Student: How does a small helical binder grip a surface where greasy aromatic rings lie among positively charged side chains? That is the problem posed by Vsr, a DNA mismatch endonuclease from Pseudomonadota.

The target sequence is: MADTVSKETRSRIMAAVRGRNTQPELSLRSYLHRAGFRYRLHDKKLPGRPDLVFPKYGAVIFVNGCFWHGHDCTRFSWPKTREAFWCEKILGNKNRDARNHMELLLAGWRVAIVWGCSLQGKTSLGIDTVASECVRWLGSTEQTLSIFGSGTRAGGR

The starting minibinder, 69 residues long, is: NEEEEKKARVIDELVDRFGENYDNLPSELQDEFLSLKHAGDEKAIDQFMFDVLDVIDPKFSKRERRRLQ

In silico complex, binder last:
Amino acid sequence: MADTVSKETRSRIMAAVRGRNTQPELSLRSYLHRAGFRYRLHDKKLPGRPDLVFPKYGAVIFVNGCFWHGHDCTRFSWPKTREAFWCEKILGNKNRDARNHMELLLAGWRVAIVWGCSLQGKTSLGIDTVASECVRWLGSTEQTLSIFGSGTRAGGR
Amino acid sequence: NEEEEKKARVIDELVDRFGENYDNLPSELQDEFLSLKHAGDEKAIDQFMFDVLDVIDPKFSKRERRRLQ
């Protein structure tokens, strides 16, 4: 069994992962904190353990990776191997997400989803744009928000 | 058989643990994973997930690699 992972590939993985706390979720958190918003992280008592919880605003924000949550955008595609296995994993995640969001809404929480495609890659809107929309929404009475990258389906979620 | 079932359980756990961290991977690594999925090479996909977990959850990764031996 040949090891096809090059030293360069492994070093790149190690370097990228060492910086993981500077990733999209952390960037959003930092922006909102500097803008004066205070939040709790990953509240285990709430359905789905939302990434950011804003009790003052009765709101939660999920930062979702597009592949893992099956977002219909350019960053998602079905794997070409183990298709049944991946279908079960991804659809299970989507169903759990829907259930958790419904439970939060029924409990009086407002729910936002920030999709990874809005924060990373060629479809990124940039942190300033995403964070500004979160700020606007937090100050509103809108029950839900979905922020996704450029080039996703029009009127999409 | 028993060996195939054990491998399936290890892969299932590997995917779950990798997925728990996927949202926080930088776009470069997410794009690499996407590329591997398009290529359809199961061994390369598994190796990539292990390589990432070796860094972010080394105790888990070492345990699961041992179960495959």

Tutor: It offers both kinds of chemistry. Binder Val15, Tyr22 and Phe33 cover an aromatic patch formed by target Phe67, Trp68, Phe85 and Trp86, while acidic side chains pair with nearby arginines and a lysine. All structures and outcomes here are computed predictions, untested by experiment.

Student: What happens if the binder's aspartate 12 goes to leucine and valine 15 to phenylalanine?

Tutor: That mutant ranks worse than the start. Leu12 still touches target Phe85 but cannot keep the salt bridge to Lys89. Phe15 reaches target Arg82 while giving up valine's contacts with Trp68 and Lys89. Either the lost charge or the bulkier ring could be responsible.

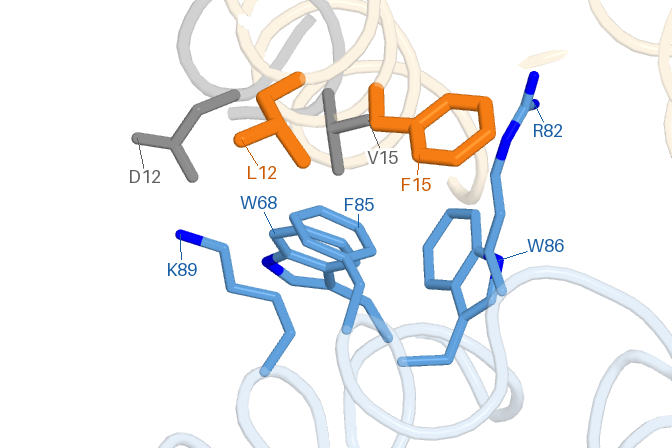
Valine 15 to phenylalanine and aspartate 12 to leucine, with old side chains gray, new ones orange, and target Trp68, Arg82, Phe85, Trp86 and Lys89 blue. Throughout, dashed lines are the polar contacts of just the one model drawn; only those that persist from model to model count as bonds in the text.

Student: And glycine 40 to lysine with aspartate 54 to glutamate?

Tutor: The pair is predicted to be severely damaging, leaving no reliable placement for the binder. Its Gly40 lies in a loop skimming target Lys80 and Thr81, and its Asp54 forms a salt bridge with target Arg10. The loop may need glycine's flexibility, or the bridge a shorter acid.

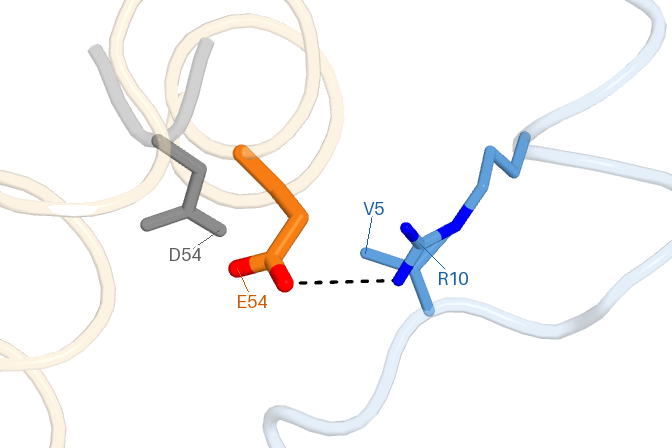
Aspartate 54 to glutamate, beside target Val5 and Arg10.

Student: What about aspartate 12 to serine with aspartate 23 to asparagine?

Tutor: This outperforms the start in silico and becomes the working design. Both positions lie in the first helix. Ser12 trades the salt bridge with target Lys89 for a hydrogen bond. Asn23 loses a hydrogen bond to target His69 but bonds to the backbone of Val63 as well as Gly65, plausibly because an amide can donate hydrogen bonds where a carboxylate cannot. Binder Phe18 and Phe33 also gain contact with target Trp68, and binder Leu34 with target Phe67. Neither mutation can be credited alone.

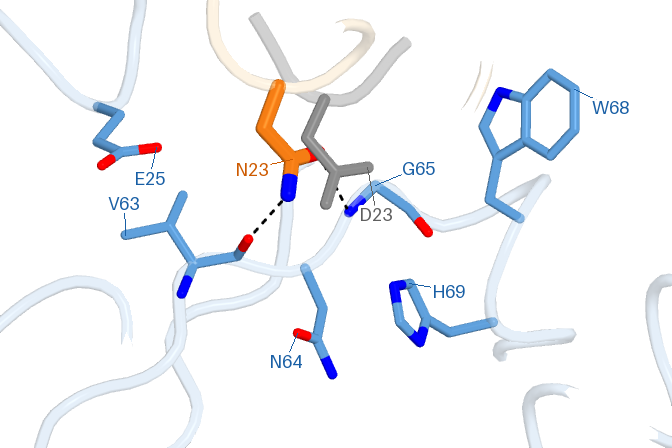
Aspartate 23 to asparagine, near target Val63, Asn64, Gly65 and His69.

Student: How does phenylalanine 33 to valine fare?

Tutor: It ranks far worse than the working design. Phe33 extends from the second helix to target Phe67 and Trp68. With valine the complex cannot be modelled confidently, perhaps because so short a side chain leaves a hollow against those rings.

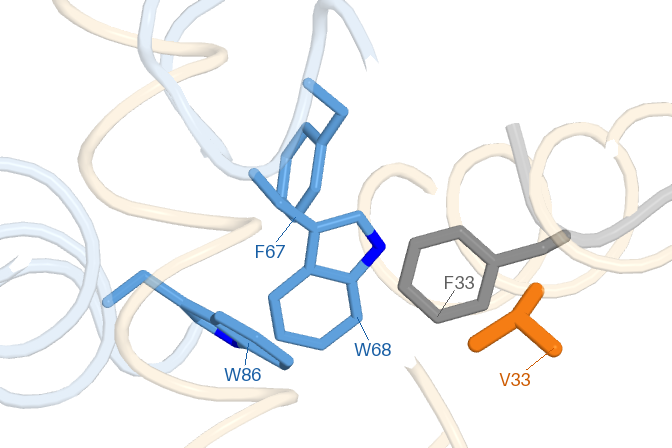
Phenylalanine 33 to valine, overlaid on the earlier pose with target Phe67, Trp68 and Trp86.

Student: Suppose we change glycine 19 to leucine and tyrosine 22 to tryptophan?

Tutor: That is predicted to diminish binding sharply, and no trustworthy pose emerges. Binder Gly19 grazes target Trp68, while binder Tyr22 rests against target Gly65 and Trp68. Both mutations add bulk near the same ring, so crowding is plausible, though this pair cannot tell us which matters.

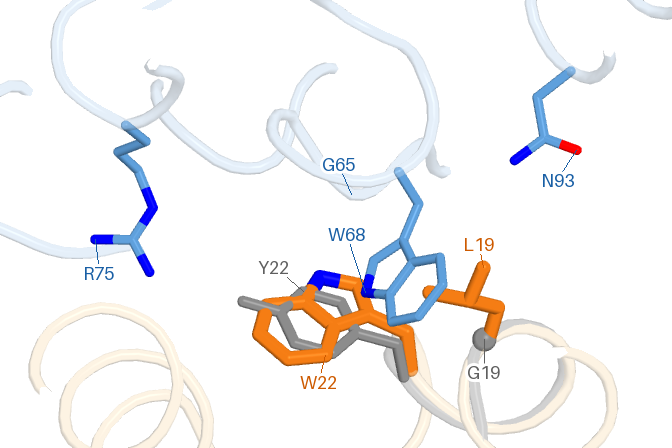
Tyrosine 22 to tryptophan and glycine 19 to leucine, overlaid on the earlier pose with target Gly65, Trp68, Arg75 and Asn93.

Student: What of serine 12 to glutamine with aspartate 51 to lysine?

Tutor: The mutant underperforms badly in silico. Gln12 only brushes target Lys89, losing serine's hydrogen bond. Asp51, in the binder's third helix, lies at the edge of target Thr9 and Ile13, and its replacement finds no stable partner. The binder shifts, and its Asn23 loses its bonds to the target backbone, so the disturbance spreads beyond the mutated positions.

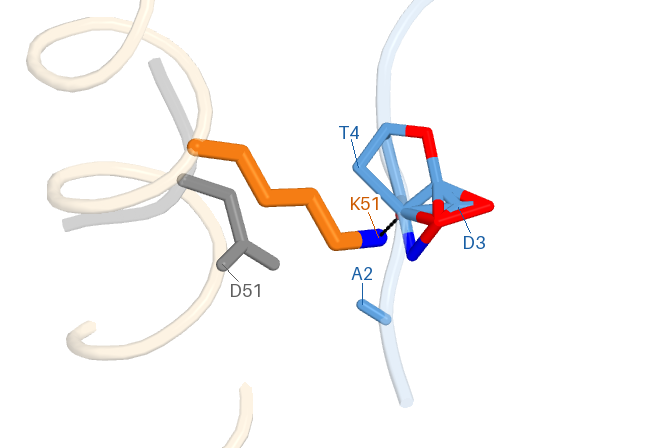
Aspartate 51 to lysine, with the earlier binder overlaid on the mutant's pose near target Ala2, Asp3 and Thr4.

Student: And glutamate 28 to tyrosine?

Tutor: It is predicted to be very damaging, with the binder's position left uncertain. Glu28, in the second helix, makes only glancing contact with target Ala16, so the contacts do not explain so large an effect.

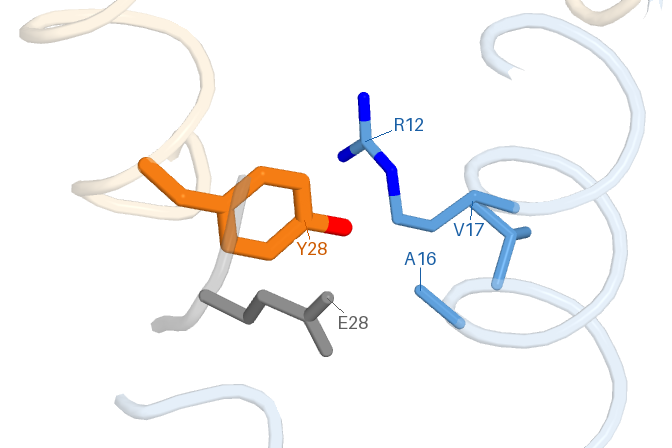
Glutamate 28 to tyrosine, overlaid on the earlier pose with target Arg12, Ala16 and Val17.

Student: What comes of leucine 29 to phenylalanine with aspartate 51 to asparagine?

Tutor: They rank far worse and yield no dependable complex. Binder Leu29 nestles against Ile13 and Ala16 on a target helix, where a rigid ring may not fit. However, both mutants that remove the binder's Asp51 fare poorly, so that acid may matter despite its faint contact.

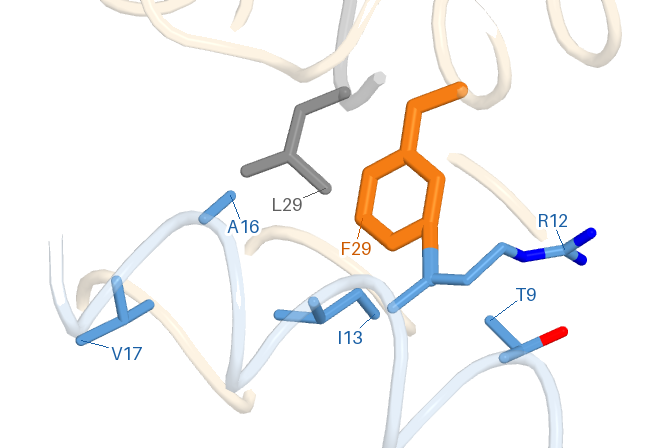
Leucine 29 to phenylalanine, facing target Thr9, Arg12, Ile13, Ala16 and Val17.

Student: How about aspartate 16 to proline?

Tutor: Predicted binding diminishes greatly, and the docking becomes unreliable. Binder Asp16 forms a salt bridge with target Lys89. Proline removes the charge and lacks the backbone hydrogen that a helix needs, so it probably distorts the first helix too.

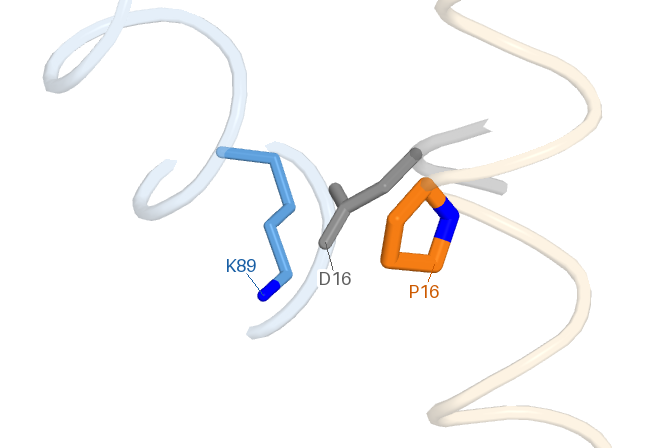
Aspartate 16 to proline, beside target Lys89.

Student: What does leucine 34 to isoleucine do?

Tutor: It underperforms in silico. Binder Leu34 leans on target Phe67, whereas isoleucine loses that contact and merely skims target Arg75. The two are isomers, which suggests that shape matters here: branching nearer the backbone may keep the side chain from the ring.

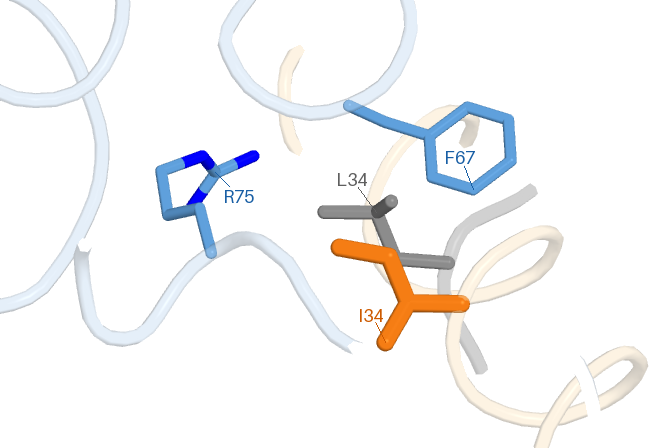
Leucine 34 to isoleucine, with target Phe67 and Arg75.

Student: And glutamate 42 to tryptophan?

Tutor: This one ranks worse. From the third helix, Glu42 lies against target Thr81 and Arg82 and pairs with the arginine's charge. Tryptophan still touches that arginine but loses both the threonine and the salt bridge, and its extra surface apparently does not compensate.

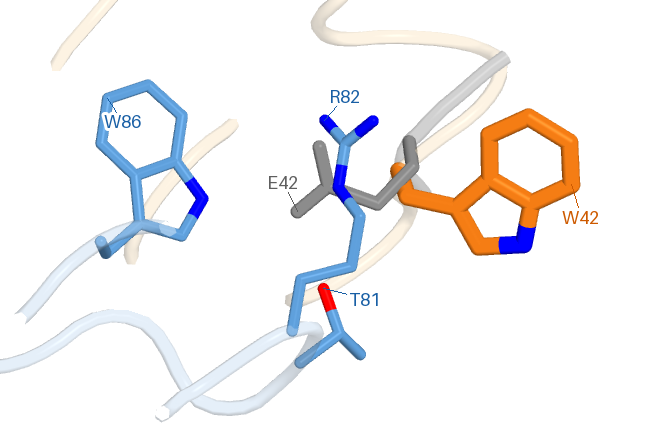
Glutamate 42 to tryptophan, near target Thr81, Arg82 and Trp86.

Student: What about tyrosine 22 to tryptophan alone?

Tutor: It is predicted to boost binding and joins the working design. Trp22 gives up target Gly65 but stays against Trp68, where its broader ring may fit better. Neighbouring binder Asn23 exchanges its hydrogen bond to target Gly65 for one to Glu25. This also points to leucine at binder position 19 as the trouble in the earlier pair, either alone or beside tryptophan.

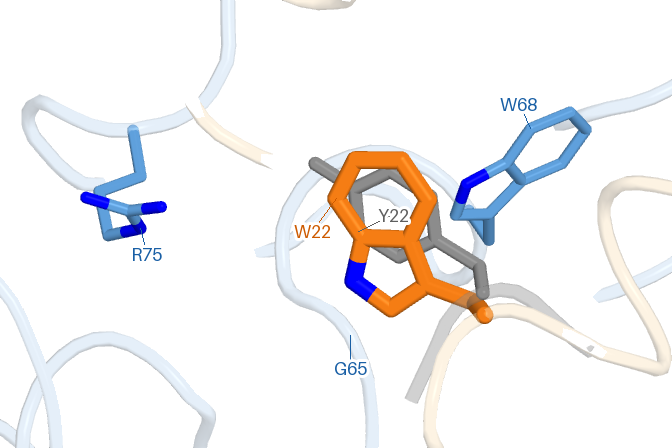
Tyrosine 22 to tryptophan, with target Gly65, Trp68 and Arg75.

Student: How do glycine 19 to histidine and histidine 38 to glutamine fare together?

Tutor: They rank far worse than the new working design, with no credible bound arrangement. Binder His38 hydrogen bonds to target Lys80 through backbone, an interaction glutamine could in principle keep. Replacing the binder's Gly19 again puts bulk beside target Trp68, making it the likelier culprit, though it is not isolated.

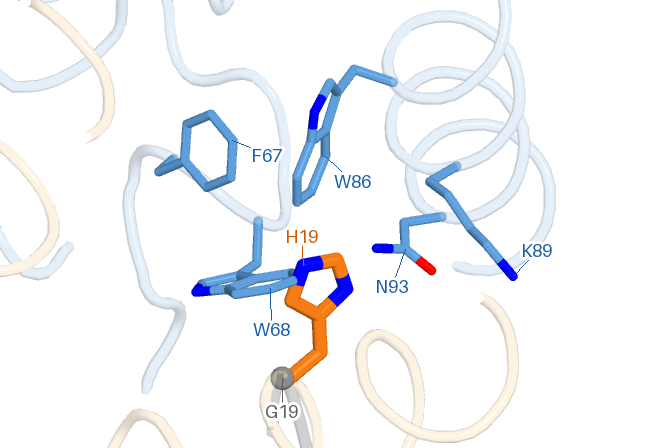
Glycine 19 to histidine, overlaid on the earlier pose with target Phe67, Trp68, Trp86 and Lys89.

Student: And lysine 37 to methionine with glutamate 42 to aspartate?

Tutor: The combination is predicted to be advantageous, and both mutations are carried forward. Met37 loses lysine's hydrogen bonds to target Ser77, keeps Phe67 and Pro79, and adds Trp86, a greasy setting that should suit an uncharged chain. Binder Glu42 at this stage touches target Thr81 and Arg82 without a salt bridge; the shorter aspartate hydrogen bonds to the threonine and pairs with the arginine. Either mutation, or both, could supply the gain.

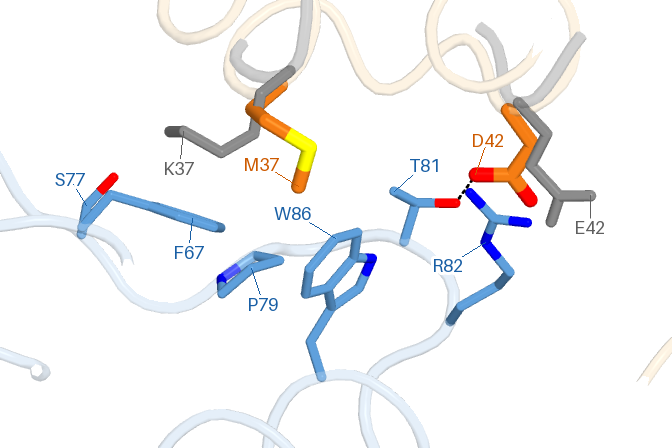
Lysine 37 to methionine and glutamate 42 to aspartate, among target Phe67, Ser77, Pro79, Thr81, Arg82 and Trp86.

Student: What follows from asparagine 23 to valine with aspartate 46 to tyrosine?

Tutor: The mutant underperforms severely in silico and cannot be placed with confidence. Valine's side chain cannot reproduce asparagine's hydrogen bonds to target Glu25 and the Val63 backbone, and tyrosine cannot replace aspartate's salt bridge to target Arg82. Either loss might unseat the binder.

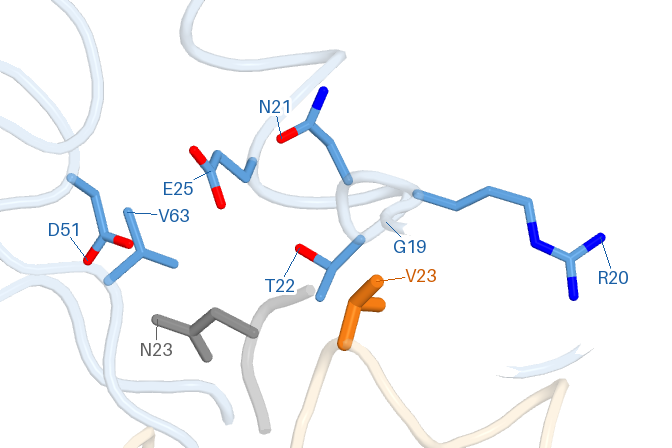
Asparagine 23 to valine, near target Thr22, Glu25, Asp51 and Val63.

Student: What about phenylalanine 33 to leucine?

Tutor: That is predicted to diminish binding. Where phenylalanine meets both target Phe67 and Trp68, leucine only grazes the tryptophan. Taken with the valine mutant, this suggests that being hydrophobic is not enough without the ring's reach and flat face.

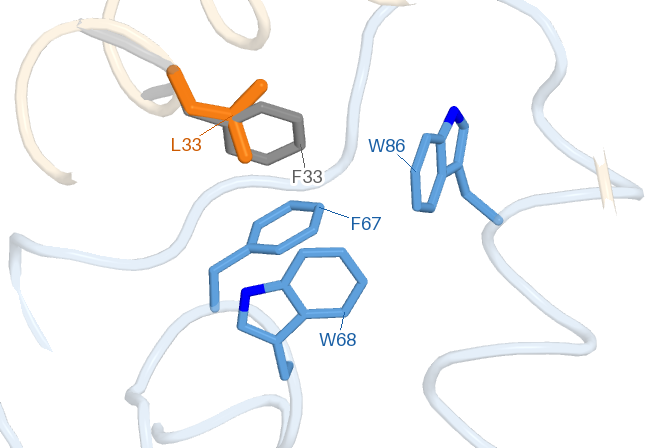
Phenylalanine 33 to leucine, facing target Phe67, Trp68 and Trp86.

Student: And isoleucine 11 to glutamine together with phenylalanine 33 to leucine?

Tutor: Together they rank far worse than the working design. Leu33 again scarcely reaches target Trp68. Binder Gln11 meets target Phe85 more fully than isoleucine does, but the binder shifts, parting its Asn23 from target Glu25 and its Pro26 from target Ala16. Since the leucine alone costs less, glutamine appears to add harm in this setting.

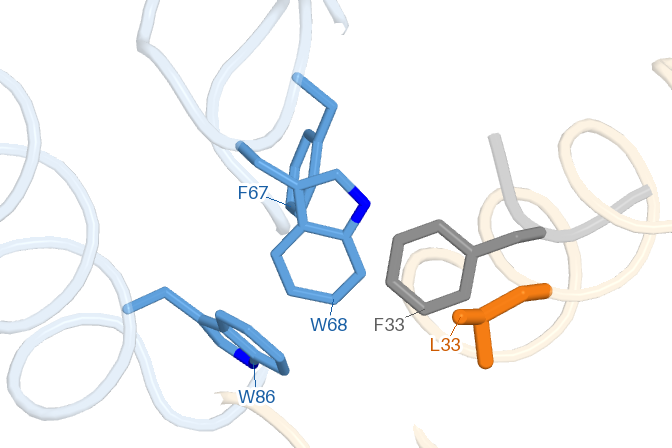
Phenylalanine 33 to leucine in the double mutant, with target Phe67, Trp68 and Trp86.

Student: Which design comes out best overall?

Tutor: The one carrying Ser12, Trp22, Asn23, Met37 and Asp42. It ranks far better than the start, and its interface is confidently predicted.

Its sequence is: NEEEEKKARVISELVDRFGENWNNLPSELQDEFLSLMHAGDDKAIDQFMFDVLDVIDPKFSKRERRRLQ

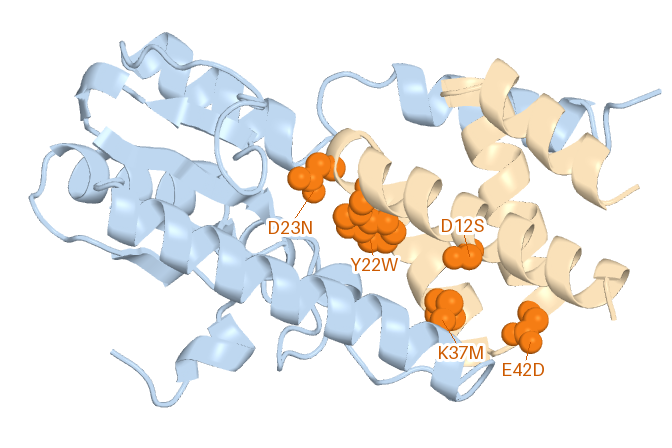
The whole final complex, with the target pale blue, the binder pale orange, and side chains that differ from the start as orange spheres.

Student: So what does this target want from a binder?

Tutor: The predictions favor closely fitted cover for the target's aromatic patch: rings at binder positions 18, 22 and 33, supported by Val15, Leu34 and Met37. Binder Leu29, Val52, Val55 and Ile56 supply aliphatic contacts along the target helix bearing Ile13 and Val17.

Around that core, they favor an amide at binder position 23 for target Glu25 and the Val63 backbone, and a small polar residue at binder position 12 for target Lys89. Acids at binder positions 16, 31 and 32 meet target Lys89, Arg75 and Arg12 respectively, while those at 42 and 46 share target Arg82. Some of these preferences rest only on modelled contacts or paired mutations.

Within the binder, the predictions argue against shrinking Phe33, moving the branch of Leu34, or placing proline at 16, tyrosine at 28 or tryptophan at 42. Gly19 is probably best left without a side chain.